Side-chain edits in a minibinder against a BFN domain-containing protein

This site on a BFN domain-containing protein from Verrucomicrobiota poses a mixed chemical problem. A strand edge offers backbone hydrogen bonds, the nearby surface displays methionines, isoleucines and leucines, and charged and polar groups lie among them. A binder has to cover the greasy parts without cutting the polar ones off from water or another partner.

The target sequence is: MDNQVATVIVKGVMPTSSGCAVFLGNDDKIYVIYVDQGIGEAIQRAVSGEQTERPLTHDLMLTMLDGLGAEVERVVISDVQQGTFYARLILSMENELGHKIVEIDARPSDSIVLALASGKPIYTAKSVLDSVDDMSEILAKILQQDS

The starting binder, 70 residues long, is: SRLRRILQVLEDLYAAKEGNFFFFEIDPEKGGDKVLEFPAGHPRIQRILERIIKELKVLAEKQEAEEALQ

Modelled complex:
């Protein structure tokens, strides 16, 4: 029940008056999450593969995970309550005692950046998808100005 | 209403003063990710948003007028 998820990708990041809108979705539905402006830039860099000379905050987080023998496995946008979205960051650890999964409650913003930067999938719970407004047609109109 | 919530998102995008719009095109037929970038206030994006907002406001007003007659 709470394991029913759909794969989503970041379709766009667009500035707003107070931060930015992150469009997440797939061929079936696209929805919006509002995040801080700095997160929008971090998402853009992660998608494009741009590297900087100095590690940024999320790069440091990934380096720390690697140093501890852990890695990102996936992110799930797991809930929405009164317009606030919640995410679970799923990590794996491998050591001589075996393989372990660690689940962390994290902000959707940071989780999305970490998943993108590590090349790992993002999912959205079906219950979340059922409760959000579909932006697919609107985004298509914005993107299809040349068609 | 759904239309008014969507309009709020679009008006927030239209009001942006700083930053860049990033569109991430993932087209299996063209291959790979493309990043299209436009600054806030870019005339092309502004015109598109204005057109969509105008269209949705007309639809929202029609829906609200029909509801008022019930």
């Amino acid at each position: 029940m709470d394991n029913q998820v759909a794969t989503v990708i970041v379709k766009g990041v667009m500035p707003t008056s107070s931060g930015c809108a992150v469009f997440l979705g797939n061929d079936d539905k696209i929805y919006v999450i509002y995040v801080d402006q700095g997160i929008g830039e971090a998402i853009q860099r992660a998608v494009s593969g741009e590297q900087t000379e100095r590690p940024l905050t999320h790069d440091l987080m990934l380096t720390m995970l690697d140093g501890l023998g852990a890695e990102v496995e996936r992110v799930v946008i797991s809930d929405v309550q009164q317009g606030t979205f919640y995410a679970r960051l799923i990590l794996s650890m491998e050591n001589e005692l075996g393989h372990k999964i660690v689940e962390i409650d994290a902000r959707p913003s940071d989780s999305i950046v970490l998943a993108l930067a590590s090349g790992k999938p993002i999912y959205t719970a079906k219950s979340v998808l059922d409760s959000v407004d579909d932006m697919s047609e609107i985004l298509a109109k914005i993107l299809q100005q040349d068609s | 209403s759904r239309l008014r919530r969507i309009l709020q998102v679009l008006e927030d995008l239209y009001a942006a003063k700083e930053g860049n719009f990033f569109f991430f095109e993932i087209d299996p037929e063209k291959g790979g990710d493309k990043v299209l970038e436009f600054p806030a206030g870019h005339p092309r994006i502004q015109r598109i948003l204005e057109r969509i907002i105008k269209e949705l406001k007309v639809l929202a007003e029609k829906q609200e007028a029909e509801e008022a007659l019930q």

All structures and binding changes here are predicted by computation, not measured. Each mutant is made from, and compared with, the best design so far, called the parent. Edited positions always belong to the binder.

The first mutant, F to V at position 21, is predicted to bind far worse. In the parent, F21 sits on the binder's first strand and rests against target M14 and P15. The mutant cannot be placed reliably on the target. Valine is probably too short to cover the surface that the ring covers.

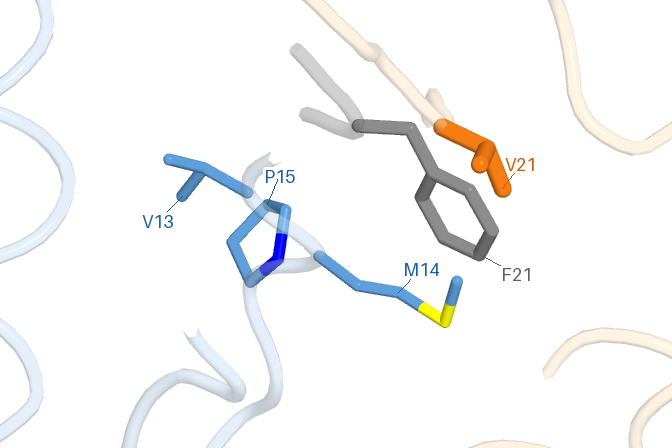
F to V at position 21 beside target V13, M14 and P15, with the old side chain gray, the new one orange and target residues blue. Only one of the repeated predictions is pictured each time, with dashes for its possible hydrogen bonds; some don't hold up in repeat predictions, and the text doesn't count them.

Combining F to L at position 23 with I to V at position 52 leaves predicted binding about the same. On the first strand, L23 keeps the ring's contacts with target M14, L139 and L143 but loses I142. On the second helix, V52 still meets target K141. These smaller hydrophobic residues seem adequate together, but the parent is kept.

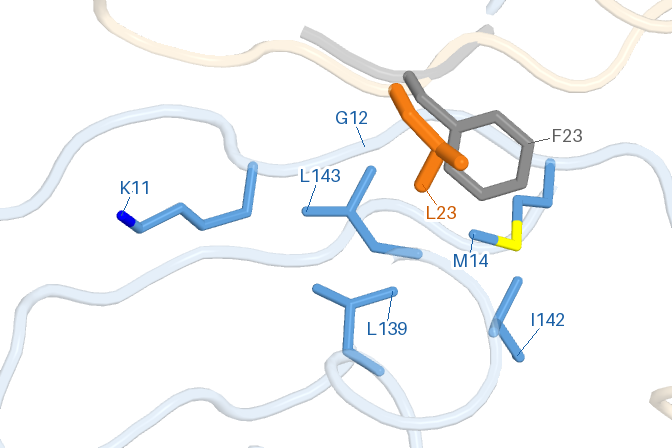
F to L at position 23, with target M14, L139, I142 and L143.

N to M at position 20 is expected to give a much weaker binder. The parent's N20, on the first strand, only grazes target V13 and P15, and the mutant has no dependable bound structure. Such slight contacts do not explain the loss.

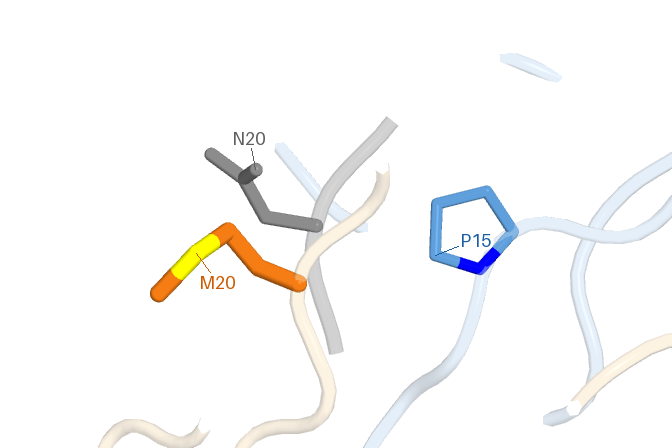
N to M at position 20, next to target P15.

With G to V at position 19, the design is predicted to bind far worse. G19 lies in the loop before the binder's first strand and just brushes target P15, while the mutant's placement is uncertain. Glycine can adopt backbone angles that strain other residues, and the loop may need that freedom.

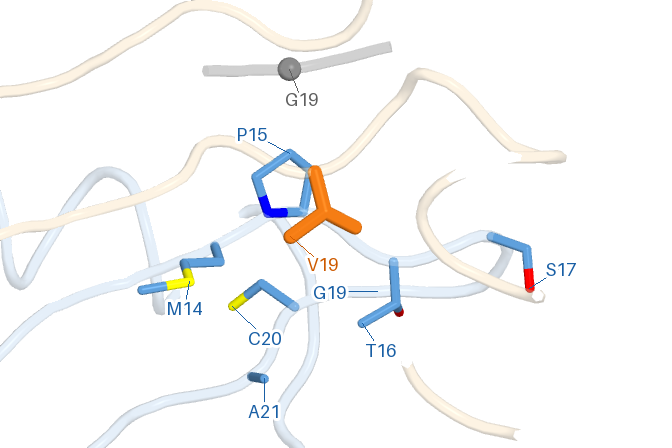
G to V at position 19, laid onto the parent's pose near target M14, P15, T16 and S17.

G to Y at position 19 is also expected to make a far weaker binder. The light touch on target P15 again gives way to an unreliable complex. That a branched residue and an aromatic one fare alike suggests that the loop has trouble accommodating a side chain here.

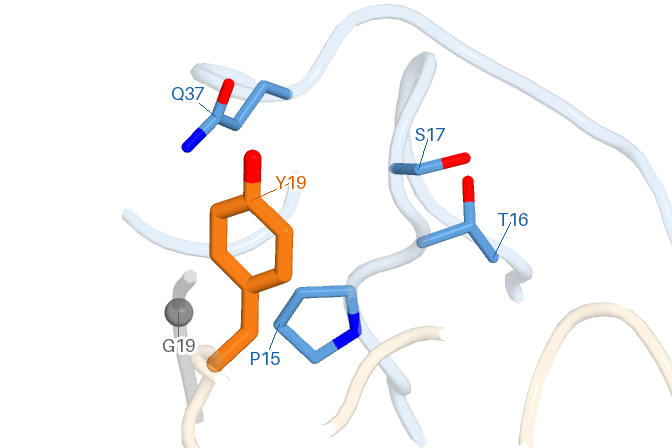
G to Y at position 19, with target P15, T16, S17 and Q37.

R to Y at position 5 makes little difference to predicted binding. On the binder's first helix, R5 forms a salt bridge with target D133, whereas tyrosine simply lies against that aspartate. The charge pair appears replaceable, and the parent stays.

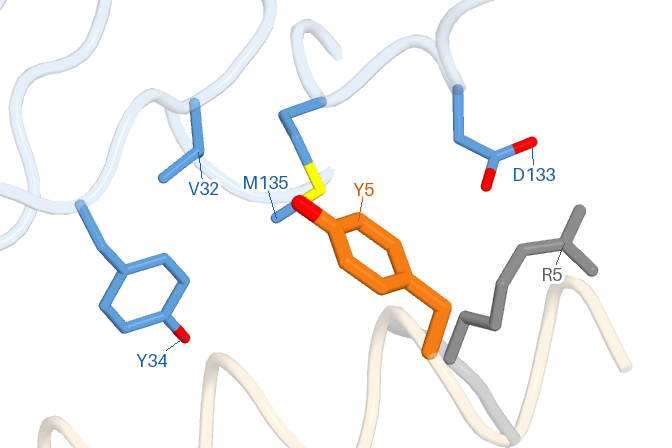
R to Y at position 5, with target V32, Y34, D133 and M135.

A mutant with I to L at position 52 and Q to E at position 63 is predicted to bind much worse. Both sit on the second helix, where the parent's I52 touches target K141 and its Q63 has no lasting target contact. No trustworthy complex emerges. The contacts do not account for so large a drop, and neither edit can be blamed alone.

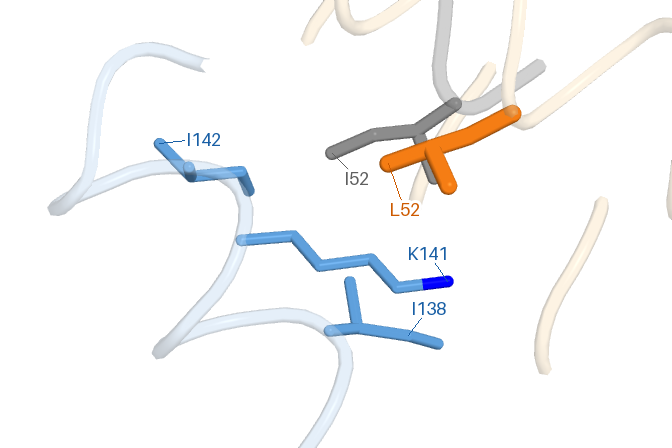
I to L at position 52, with target I138, K141 and I142.

N to L at position 20 yields what is expected to be a much weaker binder. As with methionine, a hydrophobic residue replaces a small polar one that hardly reaches target V13 and P15, and the binding mode becomes uncertain. Asparagine may help shape the start of the strand, at least in this parent.

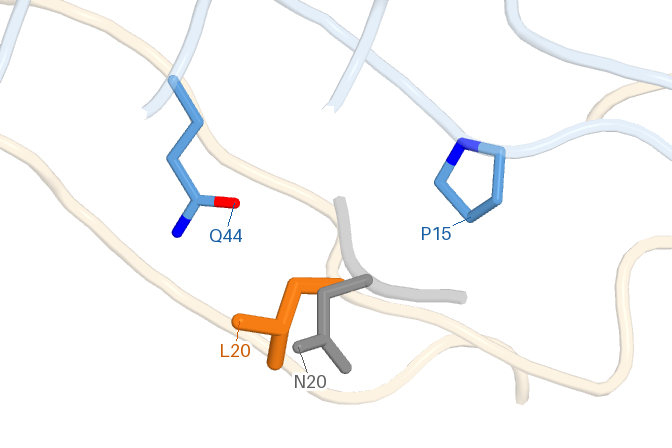
N to L at position 20, with target P15 and Q44.

Together, R to E at position 5 and F to Y at position 21 give a mutant predicted to bind worse. Binder Y21 keeps the contacts with target M14 and P15, but E5 puts a negative charge beside target D133, where there was a salt bridge. New contacts from binder I6 to target D133 and binder V9 to target V32 do not compensate. Repulsion is a plausible cause, though the added hydroxyl at position 21 may contribute.

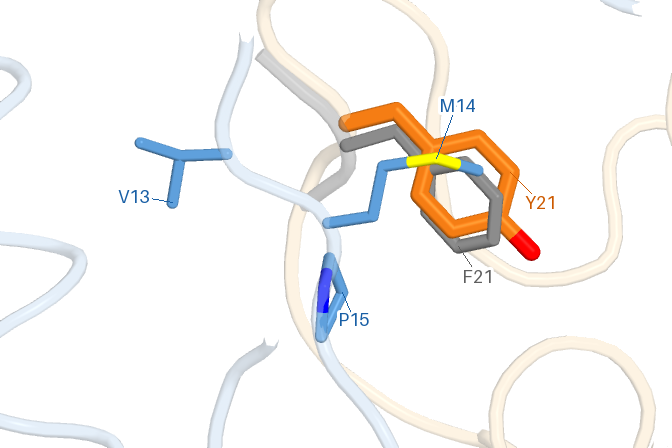
F to Y at position 21, with target V13, M14 and P15.

The mutant carrying L to K at position 10 and D to H at position 12 is expected to be a far weaker binder. On the parent's first helix, L10 leans on target I138, while D12 touches target T16 and hydrogen-bonds to target Y34. The mutant's contacts cannot be read with confidence. A charge at a hydrophobic contact or a disrupted hydrogen bond could each be costly.

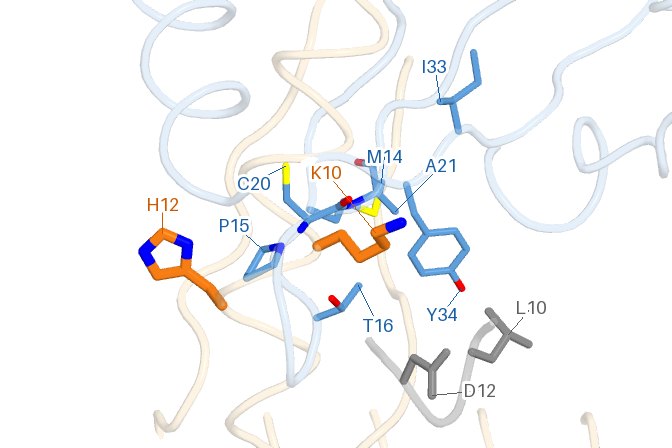
L to K at position 10 and D to H at position 12, laid onto the parent's pose near target M14, T16 and Y34.

V to P at position 9 with F to L at position 21 is predicted to bind far worse. The parent's V9 nestles against target Y34 and M135, and its F21 covers target M14 and P15, but the mutant finds no convincing placement. Proline lacks the amide hydrogen that a helix uses, and leucine removes the flat ring, so either could be responsible.

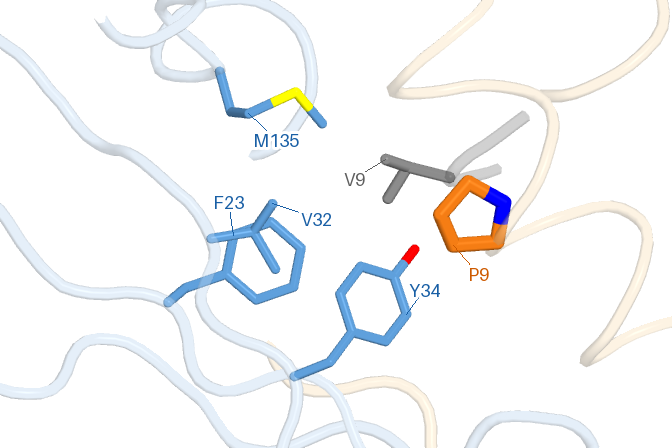
V to P at position 9, laid onto the parent's pose near target F23, V32, Y34 and M135.

F to Y at position 22 is predicted to bind far better. Like phenylalanine, the tyrosine pairs its backbone with that of target V13 and lies against target V13 and Q44. It also reaches target E41 and hydrogen-bonds to it, while binder E18 gains a hydrogen bond to target Q37. A hydroxyl plausibly suits this polar border better than a bare ring does. This mutant becomes the parent.

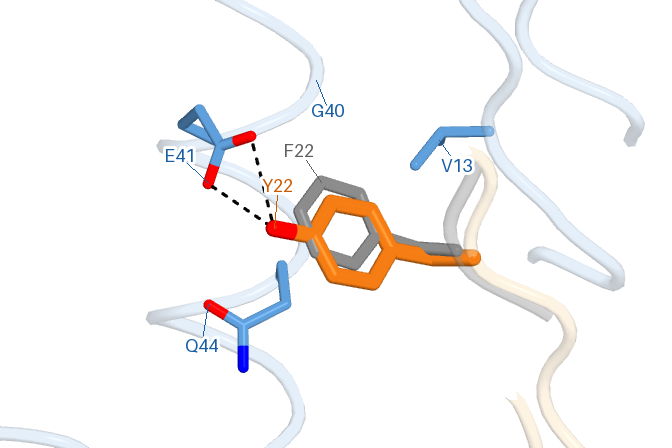
F to Y at position 22, with target V13, G40, E41 and Q44.

Adding D to Y at position 33 and I to N at position 48 is expected to give a stronger binder. On the second strand, Y33 settles against target V47, which aspartate scarcely reached. On the second helix, I48 touched target I142 and Q145, whereas N48 keeps the I142 contact and hydrogen-bonds to the backbone of target K141, I142 and Q144. An amide may suit this spot because a target helix ends here and leaves backbone groups unpaired.

Elsewhere, binder L10 gains target I142, and binder L36 and F38 gain target L143. Binder E18 loses its bond to target Q37, and binder Y22 parts from target E41, so those interactions seem dispensable in this setting. The two edits cannot be credited separately, and both join Y22 in the new parent.

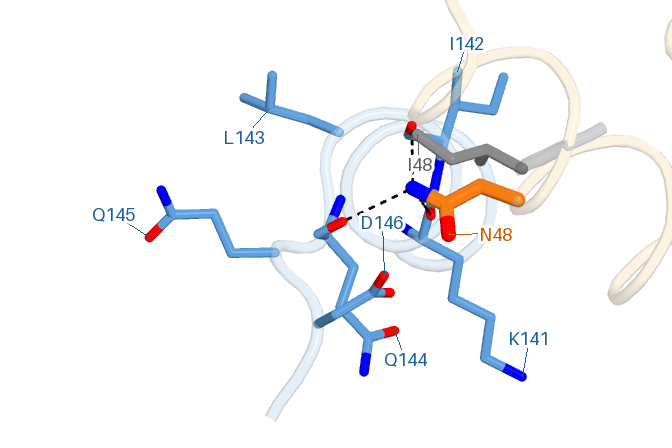
I to N at position 48, with target K141 through D146.

N to M at position 20 with Y to I at position 22 is predicted to bind about as well as this parent. M20, like asparagine, only skims target V13, M14 and P15. I22 retains the backbone bond to target V13 and the contact with target Q44. The earlier penalty for methionine therefore seems to depend on the surrounding sequence. Neither edit is kept.

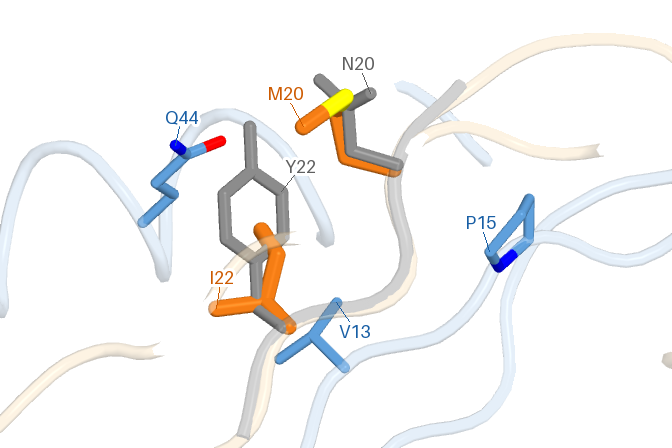
N to M at position 20 and Y to I at position 22, with target V13, P15 and Q44.

After F to Y at position 24, expected binding is essentially unchanged. Either ring lies across target V10 through V13, Q44 and V47, with the backbone bonded to target K11. Tyrosine adds a hydrogen bond to target Q44, which may only repay the cost of taking its hydroxyl out of water. The parent keeps F24.

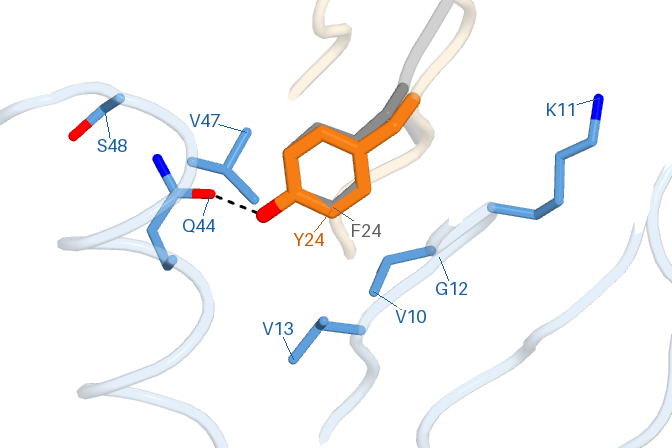
F to Y at position 24, with target V10 through V13, Q44, V47 and S48.

V to P at position 58 is predicted to bind much like the parent. Neither residue makes steady contact with the target. Proline can disturb a helix, but this late stretch of the second helix is probably too far from the interface to matter. The edit is dropped.

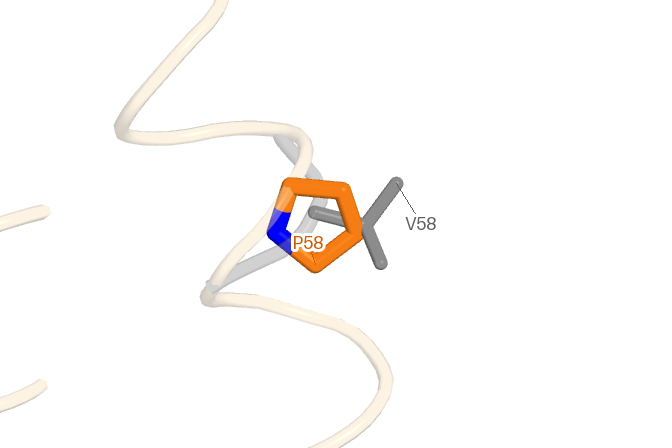
V to P at position 58, with no target residue close enough to be drawn.

V to I at position 9 gives a binder of about the same expected strength. Isoleucine keeps valine's contacts with target Y34 and M135 and extends to target V32. There seems to be room for the extra carbon but little reward, and V9 stays.

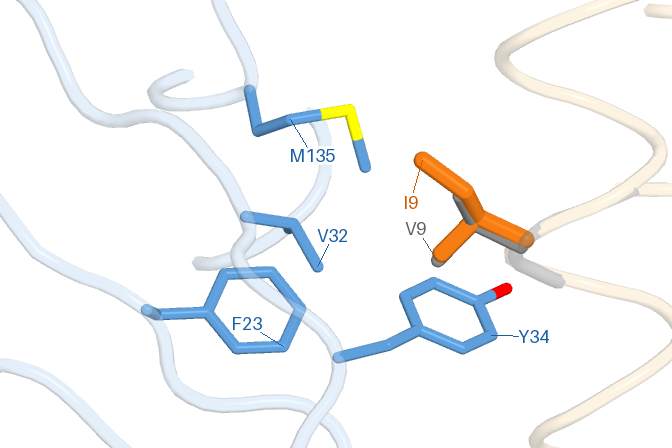
V to I at position 9, with target F23, V32, Y34 and M135.

Predicted binding holds roughly level with L to I at position 49. Both isomers touch target I142 from the second helix, although binder R44 loses its packing against target L143. Either hydrophobic shape appears to serve, and the parent is retained.

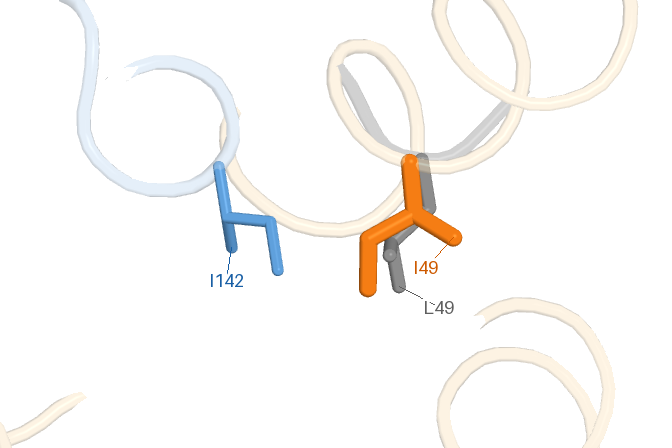
L to I at position 49, next to target I142.

N to V at position 20 with Y to W at position 22 is expected to bind about as well as the parent. V20 remains at the fringe of target V13, M14 and P15. W22 keeps the backbone bond to target V13 and the contact with Q44, and its larger ring also rests on target V13 and E41. The added coverage brings no clear net gain, so neither edit is carried forward.

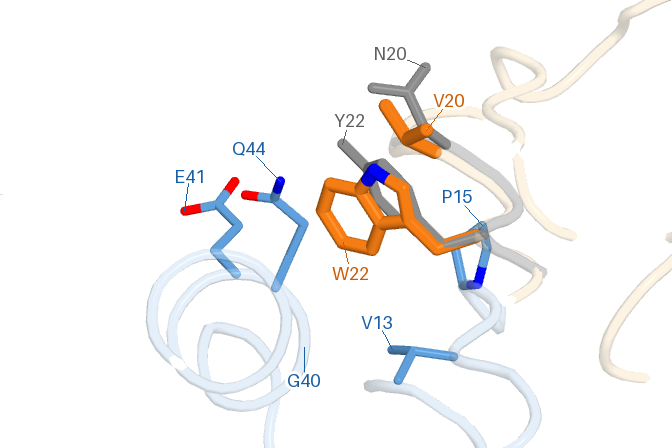
N to V at position 20 and Y to W at position 22, with target V13, P15, G40, E41 and Q44.

The best design overall carries F to Y at position 22, D to Y at position 33 and I to N at position 48. It is predicted to bind far better than the start, and its interface is modelled with confidence.

Its sequence is: SRLRRILQVLEDLYAAKEGNFYFFEIDPEKGGYKVLEFPAGHPRIQRNLERIIKELKVLAEKQEAEEALQ

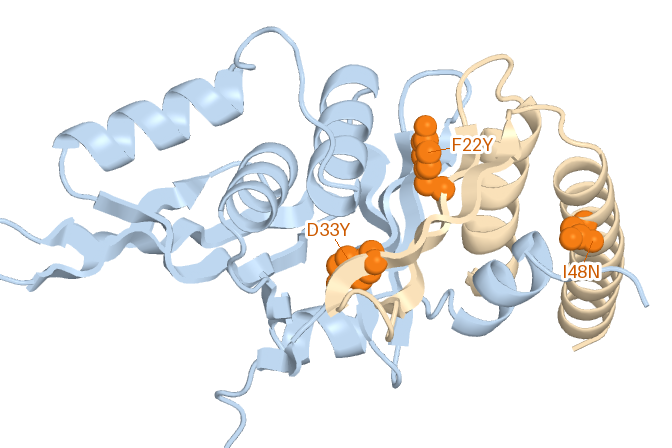
The whole final complex, with the target pale blue, the binder pale orange and side chains that differ from the start as orange spheres.

The predictions favor a binder whose first strand pairs with the target backbone at K11 and V13 and carries large side chains. Phenylalanine is preferred at position 21, over target M14 and P15, and either phenylalanine or tyrosine serves at position 24. Position 23 suits a hydrophobic residue between target M14, L139 and L143. At position 22, tyrosine is favored over phenylalanine, although isoleucine and tryptophan are tolerated in the later parent alongside edits at position 20.

Around that strand, the favored design sets hydrophobic positions 6, 9, 10 and 13 against target M14, Y34, M135 and I138, with binder D12 hydrogen-bonded to target Y34. Hydrophobic positions 36, 38, 45, 49 and 52 cover target K141 through L143. Tyrosine at position 33, over target V47, and asparagine at position 48, at the end of the target helix, are favored as a pair.

The predictions argue against replacing binder G19 or shrinking binder F21, and they make hydrophobic residues at position 20 a risk that depends on context. More tentatively, because the edits come in pairs, they discourage a negative charge near target D133, proline within the first helix, and losing binder L10 and D12 together.